The target was a PriCT-2 domain-containing protein from Eubacteriales.

Target sequence: MTNLIEILDYIEPAMLEYTDWLMVGMALKEGGYAVEVWDQWSARDMHRYRFGECQKKWDGFHGNQSQ

Starting antibody Fv, numbered sequentially along each chain: VH: QVHLVQSGAEVKKPGASVKVSCKASGYSFTRYVAHWVRQAPGQRLEWMGWIRLASGLARYSQKFQDRVTITRDTSASTAYMELSSLRSEDTAVYYCALVPLLSGIGYIGIWGQGTMVTVSS VL: DIVMTQSPDSLAVSLGERATINCKSSQNLLYEYDNDNDLAWYQQKPGQPPKLLFYWASTRQSGVPDRFSGSGSGTDFTLTISSLQAEDVAVYYCHQNYSFQQTFGGGTKVEIK

Predicted complex (target, then binder):
């Protein structure tokens, strides 16, 4: 199985549409990663990154509903 | 309760640099983002930048990016802001402030006491 | 940068009377993906750091008295003190966190008439 963190190295969050960005977060939660992984990666997007948004969305993810 | 203690007041000449420290006590330092905000006498607050204390990733206000460096020392639970090429208009109170990384609200709630930096010839 | 314009610059109000502070942003602060306005209010007393009063325009921070209320959406926001108390003498700032380049309003100084 491909390591999700390795895949993130090839993906710039600034190039993603919002819904695709959410899907990365859902996939990370489903994969058992901490929200800090998503937040730190998201912070690469210096124009759209918003403090607290990752945690806010993460708390709303149902864990087993990645897709 | 988390407490922020900043370094003491400084007097600098134009062209010098200043490095202000902000020490956190009584909790896990790396669970925060540290912001630096300044306020010149009688003027509005100006956001200068932030640092994610766990990773050391720092980002800067466009106004200050050429002159400001924000760093931290996790073993000392201390964040730093260094402003170079000082001018008289850099005379201000400099605040550090913490935002919990995992709070979800993203707003600045914990402030240091401020550090007065005076730039005069 | 998003320009935050406060009015009035200063305000004198009798004890027990209503104080109204306005803040206007140069851009819409309503974030479409969570439907929250990224607008906060801070209180700053002389010689003290700012204190957060409201976030998301109208959500009260813990410990803020009920006489304070925040309202508005989009570009127009209001902080209201329904019955001014002596301890409410301060400068009040609005702040936007919609943009990466965070900005504050110019402040409104509230005094007792």
């Amino acid at each position: 199985m491909t390591n999700l963190i390795e895949i993130l190295d090839y993906i710039e969050p600034a190039m993603l549409e919002y819904t695709d960005w959410l899907m990365v977060g859902m996939a990370l939660k489903e994969g058992g990663y901490a929200v800090e992984v998503w937040d730190q990666w998201s912070a690469r997007d210096m124009h759209r990154y918003r403090f607290g948004e990752c945690q806010k969305k993460w708390d709303g993810f149902h864990g087993n509903q990645s897709q | 309760q988390v407490h922020l203690v900043q370094s003491g007041a400084e007097v600098k000449k134009p062209g010098a640099s200043v490095k202000v420290s902000c020490k956190a006590s009584g909790y896990s330092f790396t669970r925060y983002v540290a912001h630096w905000v300044r306020q010149a006498p009688g003027q509005r607050l100006e956001w200068m930048g932030w640092i994610r204390l766990a990773s050391g990733l720092a980002r800067y206000s466009q106004k200050f990016q050429d002159r400001v460096t924000i760093t931290r020392d996790t073993s000392a639970s201390t964040a730093y802001m260094e402003l170079s090429s000082l001018r008289s208009e850099d005379t201000a109170v400099y605040y550090c402030a913490l935002v919990p990384l995992l709070s979800g609200i993203g707003y600045i709630g914990i402030w240091g006491q401020g550090t007065m930096v005076t730039v005069s010839s | 940068d998003i320009v935050m314009t406060q009015s009035p610059d200063s305000l004198a109000v009798s004890l027990g009377e209503r104080a109204t502070i306005n803040c206007k942003s140069s851009q819409n602060l309503l974030y479409e993906y969570d439907n929250d306005n990224d607008l906060a209010w801070y209180q700053q007393k002389p010689g003290q750091p700012p204190k957060l009063l409201f976030y998301w325009a109208s959500t009260r921070q813990s410990g803020v008295p009920d006489r304070f209320s925040g309202s508005g959406s989009g570009t127009d926001f209001t902080l209201t003190i329904s019955s001014l108390q002596a301890e409410d003498v301060a400068v009040y700032y609005c702040h936007q966190n919609y943009s990466f380049q965070q900005t504050f309003g110019g402040g409104t100084k509230v005094e007792i008439k």

Every statement about binding comes from a prediction of the interface, and the structures were likewise computed rather than measured.

The first variant, VH R52->I with VL Y33->W, was predicted to bind about as well as the starting design, which remained the incumbent. VH R52 had formed a salt bridge with target D39, touched Q40 and hydrogen-bonded to Y49. Isoleucine instead lay against target Y49 and F51, so nonpolar contact may have made up for the lost polar bonds. VL W33 kept the tyrosine's contact with target Y18 and its backbone hydrogen bond to K57.

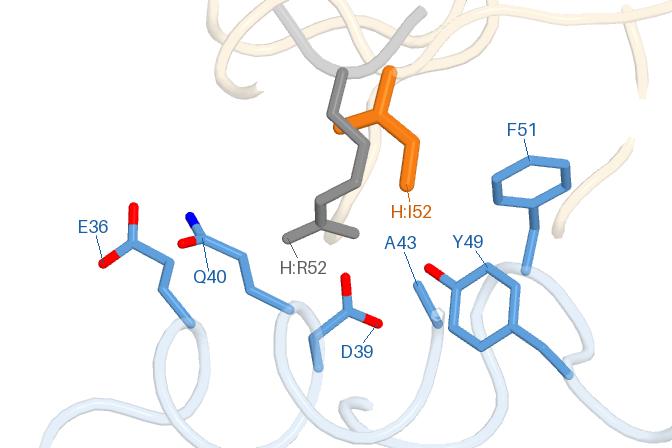
VH R52->I is shown near target D39, Q40, Y49 and F51, with the old side chain gray, the new one orange and target residues blue. Each close-up shows one of several predicted models, with close polar atoms joined by dashes; some don't hold up in repeat predictions, and the text doesn't count them.

For VL Y31->Q with VL F100->V, the predicted effect was negative. VL Y31 had rested against target R50 and E53, hydrogen-bonding to the latter, and VL F100 had covered target M46. Losing two aromatic rings plausibly cost contact surface, but the variant could not be placed reliably enough to read its new contacts.

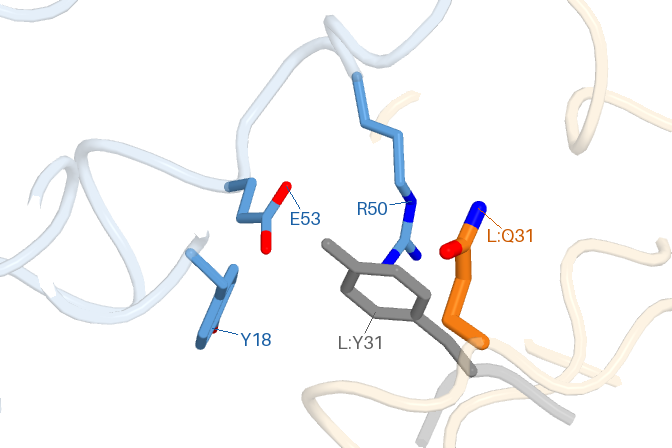
VL Y31->Q is shown with target Y18, R50 and E53.

VH S55->T with VL Y98->D was expected to be a far stronger binder and became the incumbent. Threonine touched target Q40 as serine had, while VL D98 lost the tyrosine's backbone hydrogen bond to target R50 and had no steady partner. Elsewhere, VL F100 reached target H47, and VL D34 gained a salt bridge to target R50 while nearing the like-charged E53. VH W50 lost target Y49, and VL Y33 lost its bond to target K57. These mixed shifts did not readily explain so large a gain.

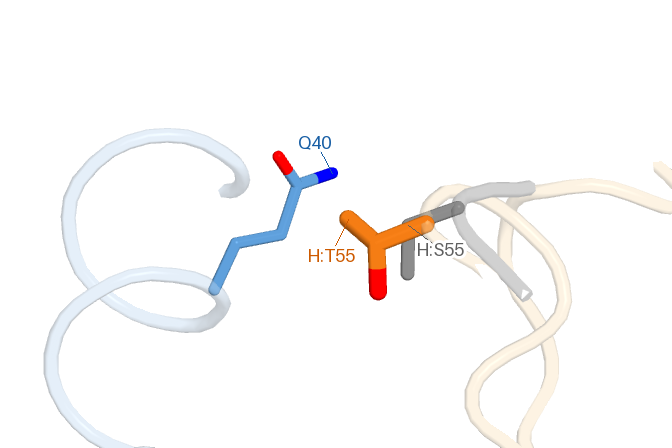
VH S55->T is shown beside target Q40.

The variant carrying VH L102->G and VL Y33->S was predicted to bind far worse. The leucine had grazed target V35, E36 and Q55, and glycine grazed only Q55. VL S33 still met target Y18 and made hydrogen bonds to E53 and K57, but VL Y31 lost its hold on target E53. That loss, or a floppier CDR-H3, may have outweighed the new bonds.

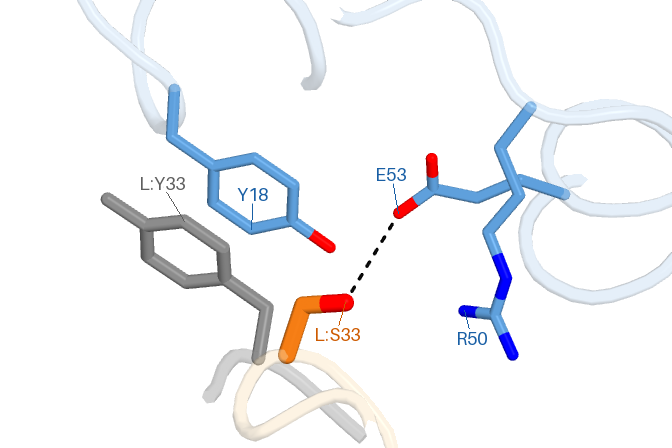
VL Y33->S is shown with target Y18, R50 and E53.

Combining VH R31->N and VH R52->H had a strongly positive predicted effect, and both edits passed into the incumbent. The arginines' salt bridges to target E36 and D39 disappeared, and VH N31 only skimmed E36. In CDR-H2, the histidine hydrogen-bonded to target D39 and fitted against A43 and Y49. VH A54 also gained contact with target Q40, and VH V99 with target F51. Shorter side chains may have let VH sit closer to this target helix, though neither edit was tested alone.

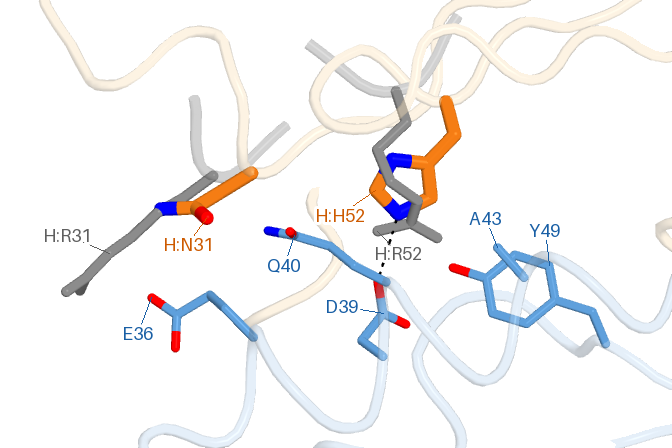
VH R52->H and VH R31->N are shown with target E36, D39, A43 and Y49.

VH Y107->F with VL Y33->H left predicted binding essentially unchanged and was not kept. Neither ring at VH 107 had a lasting contact with the target. VL H33 reproduced the contact with target Y18 and the backbone bond to K57, which the incumbent had regained. Together with the earlier tryptophan, this suggested that the position accepted several kinds of ring.

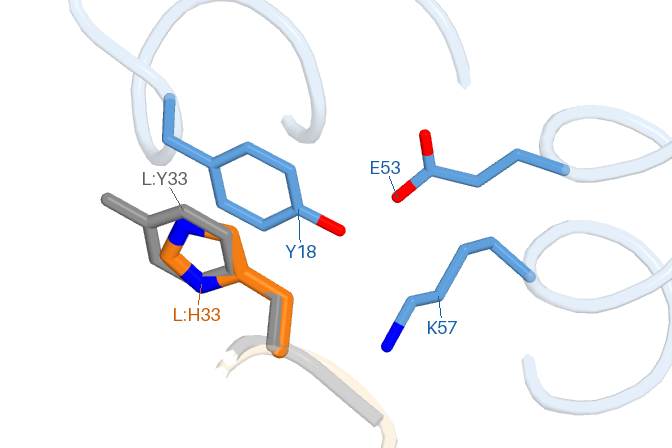
VL Y33->H is shown with target Y18, E53 and K57.

The predicted effect of VH V33->I with VL D38->Q was neutral, so the incumbent stayed. Isoleucine met target F51 just as valine had. Glutamine gave up the aspartate's salt bridge to target R50 and kept only a faint contact. That bridge seemed dispensable, unless the larger VH side chain compensated for it.

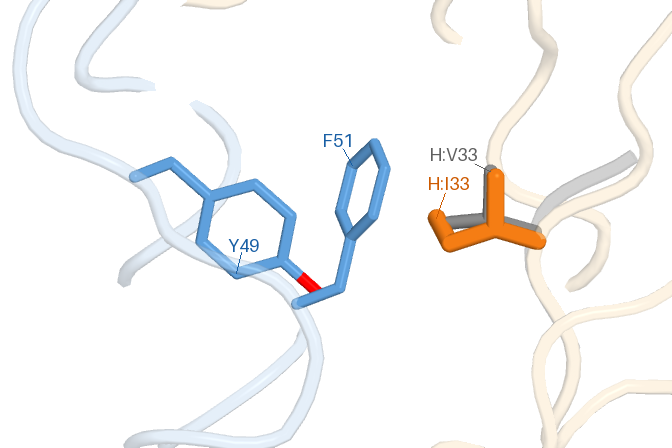
VH V33->I is shown beside target Y49 and F51.

With VH H52->R and VL Y31->L, the Fv was expected to be a much weaker binder. The edits removed the histidine that met target D39, A43 and Y49, along with the tyrosine that met target R50 and E53. No dependable model of the complex emerged. Arginine had been accommodated at VH 52 in earlier designs, but restoring it undid part of a favorable pair, so either edit could have contributed.

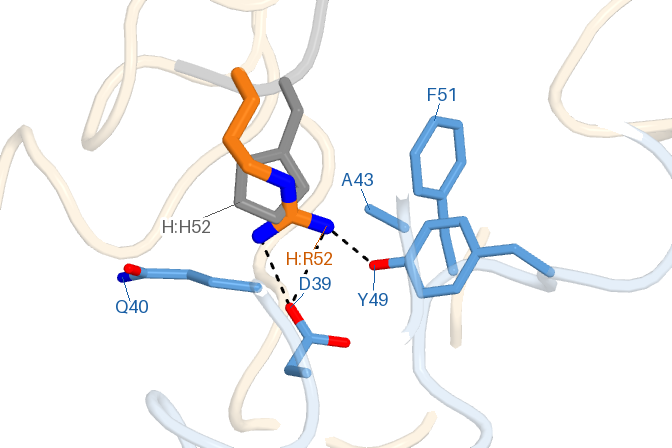
VH H52->R is shown with target D39, Q40, A43 and Y49.

VL Y31->K with VL D34->E, both in CDR-L1, was predicted to bind on a par with the incumbent and did not replace it. Lysine stayed against target R50 but lost E53. Glutamate kept the aspartate's salt bridge to target K56, added another to K57 and hydrogen-bonded to Y18, although it lay near the negative E53. VL D36 also paired with target R50. The added polar contacts may have offset the loss of the tyrosine.

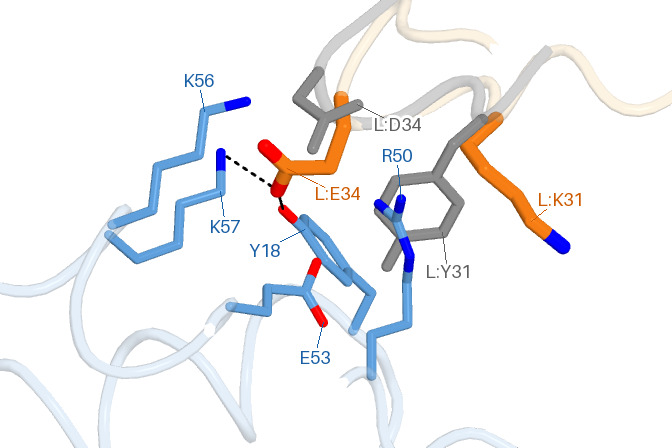
VL D34->E and VL Y31->K are shown with target Y18, R50, E53, K56 and K57.

Next came VH V33->A with VH T55->Q, which was predicted to bind worse. Alanine still touched target F51, and glutamine kept the contact with target Q40 while adding a hydrogen bond to its backbone. VH R59 gained a bond to the backbone of target R44, but VL F100 left target H47. The extra hydrogen bonds perhaps failed to repay thinner packing around the two target rings.

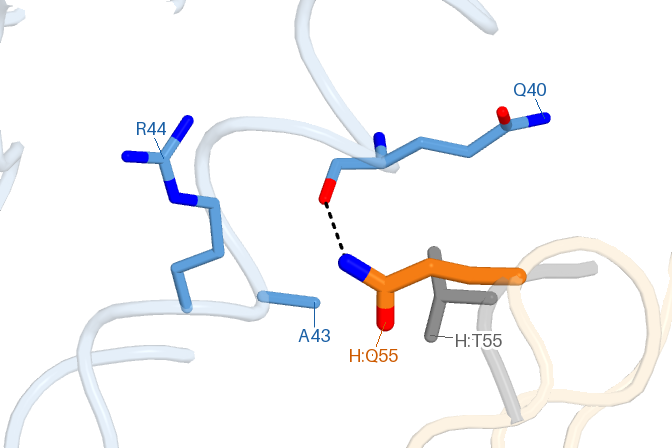
VH T55->Q is shown with target Q40, A43 and R44.

The pair VH W50->K and VL F100->I had a strongly negative predicted effect. The tryptophan had lain against target F51 and the phenylalanine against target H47. The variant's placement was too uncertain to assign new contacts. Putting a charge in place of a broad ring beside target F51 was a likely cost, though both variants that changed VL F100 had now fared poorly.

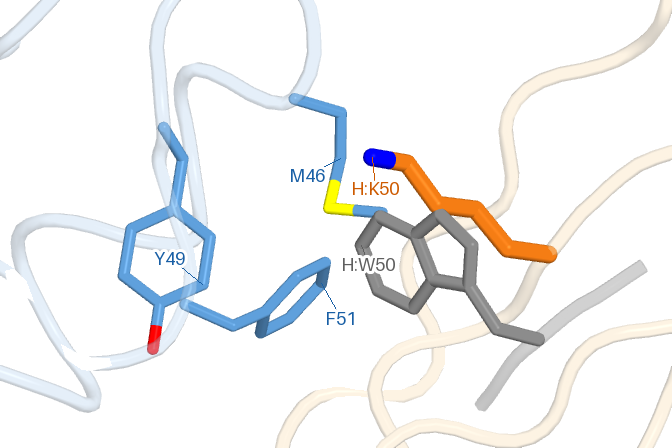
VH W50->K is shown with target M46, Y49 and F51.

VH L101->K together with VL S99->D was expected to make a far weaker binder. Both original residues, one in CDR-H3 and one in CDR-L3, had touched target F51, and the serine had also hydrogen-bonded to the backbone of target Y49. Neither replacement held a steady contact, and VL F100 lost target H47. Charged groups are costly to strip of water, which probably made them poor neighbors for a phenyl ring.

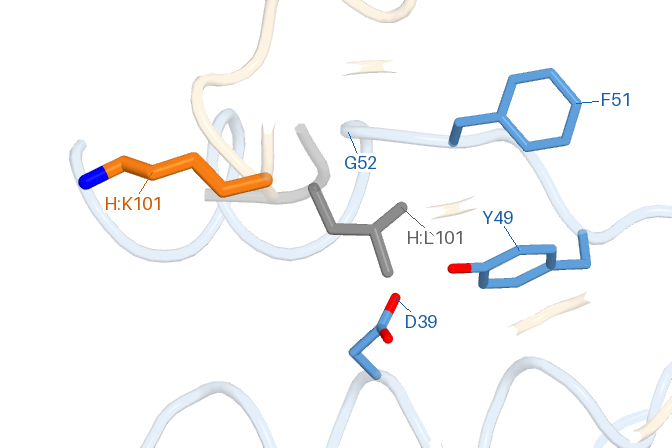
VH L101->K is shown with target D39, Y49, F51 and G52.

For VH A54->S with VH G106->Y, much worse binding was predicted. Serine kept the alanine's contact with target Q40 and added a hydrogen bond. The glycine had only brushed target F51 and G52, whereas tyrosine pressed against both and against E53. These added contacts did not explain the decline. Possibly CDR-H3 needed glycine's small size or backbone freedom, or the serine hydroxyl was costly to bury.

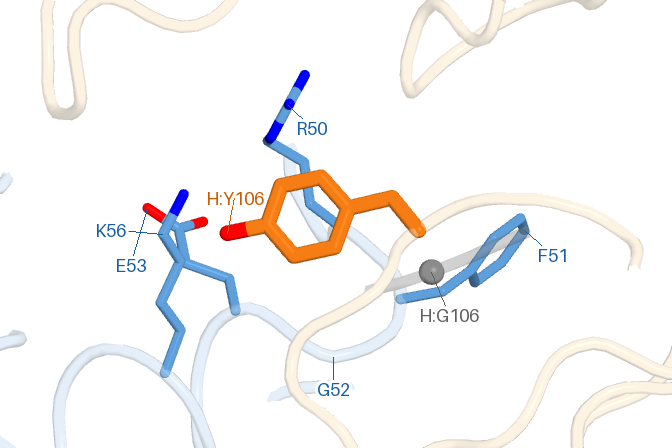
VH G106->Y is shown with target F51, G52 and E53.

VH G104->I with VL S99->A had a negative predicted effect. Isoleucine turned light contacts with target Q55 and K56 into firmer ones, while VL W56 lost its contact with target K56. Alanine lost both the serine's bond to the target Y49 backbone and its contact with F51. The new packing apparently did not cover these losses.

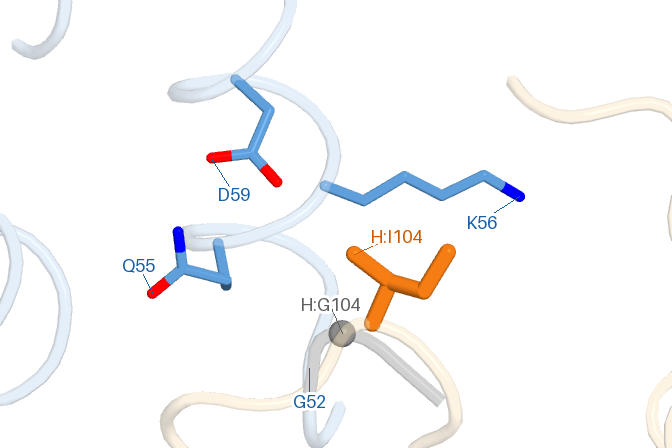
VH G104->I is shown with target G52, Q55 and K56.

The variant pairing VH A54->S with VH L101->K was predicted to bind far worse. Serine replaced the alanine's packing against target Q40 with a hydrogen bond. Lysine again lost the leucine's contact with target F51, this time forming a salt bridge with target D39. Polar bonds seemed a poor exchange for nonpolar contact here. Each edit had now appeared in two large predicted losses, but never alone.

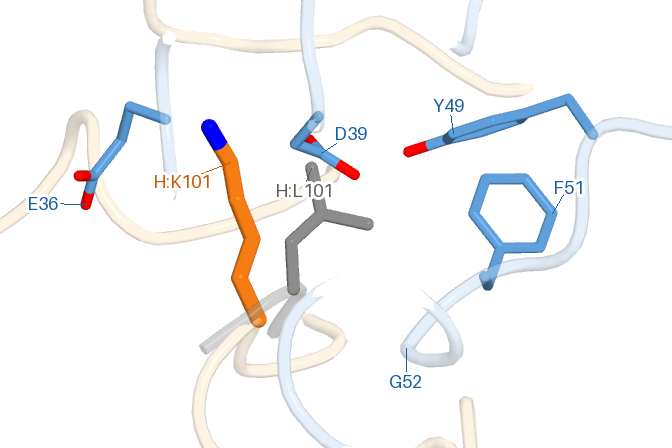
VH L101->K is shown with target E36, D39, Y49 and F51.

VL D38->Q with VL N97->I was expected to be a weaker binder. Glutamine again lost the salt bridge to target R50, and VL 97 exchanged a glancing contact with target F51 for one with R50. Since VL D38->Q had been tolerated alongside VH V33->I, suspicion fell more on VL N97->I, although its sparse contacts offered no clear reason.

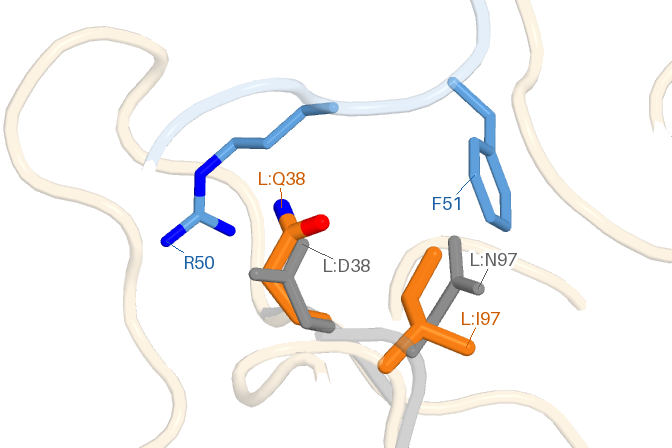
VL D38->Q and VL N97->I are shown with target R50 and F51.

The best design overall carried VH R31->N, VH R52->H, VH S55->T and VL Y98->D. It was predicted to bind far better than the start, and its interface was modelled with confidence.

Final sequence: VH: QVHLVQSGAEVKKPGASVKVSCKASGYSFTNYVAHWVRQAPGQRLEWMGWIHLATGLARYSQKFQDRVTITRDTSASTAYMELSSLRSEDTAVYYCALVPLLSGIGYIGIWGQGTMVTVSS VL: DIVMTQSPDSLAVSLGERATINCKSSQNLLYEYDNDNDLAWYQQKPGQPPKLLFYWASTRQSGVPDRFSGSGSGTDFTLTISSLQAEDVAVYYCHQNDSFQQTFGGGTKVEIK

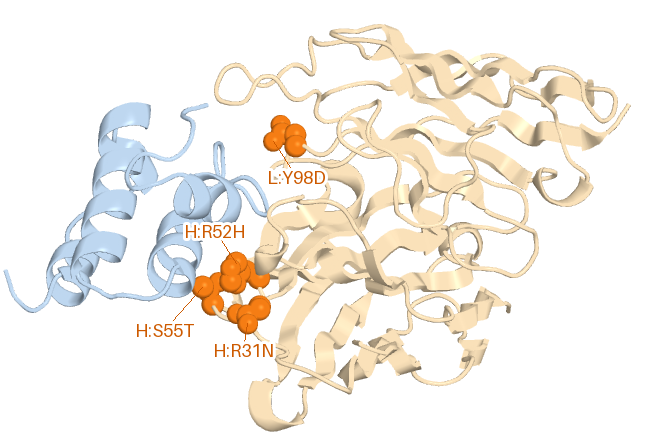
The whole final complex is shown with the target pale blue, the binder pale orange and the side chains that differ from the start as orange spheres.

Taken together, the predictions favored an uncharged, largely nonpolar pocket around target F51, built from VH V33, H35, W50, V99 and L101. VL S99 completed it, with a small polar side chain suited to bonding the target Y49 backbone. Along the target helix bearing D39, Q40 and A43, they favored the compact set of VH H52, A54 and T55, with VH L57 alongside. VH N31 and VL D98 made little contact, and their share of the gains could not be separated from that of their partner edits.

On the light chain, the favored design placed rings against the target: VL Y31 on target R50 and E53, VL Y33 on target Y18, VL W56 on target K56, and VL F100 on target H47. Acidic VL D34, D36 and D38 faced target K56 and R50. There was some latitude, since tryptophan or histidine was tolerated at VL 33, glutamine at VL 38 in one pairing, and lysine at VL 31 when accompanied by VL E34.

The predictions disfavored variants that put charge into the pocket for target F51, added bulk at VH G104 or G106, or replaced VL F100 with a smaller aliphatic residue, although each lesson rested on paired edits. They favored preserving the existing packing over trading it for extra hydrogen bonds or salt bridges.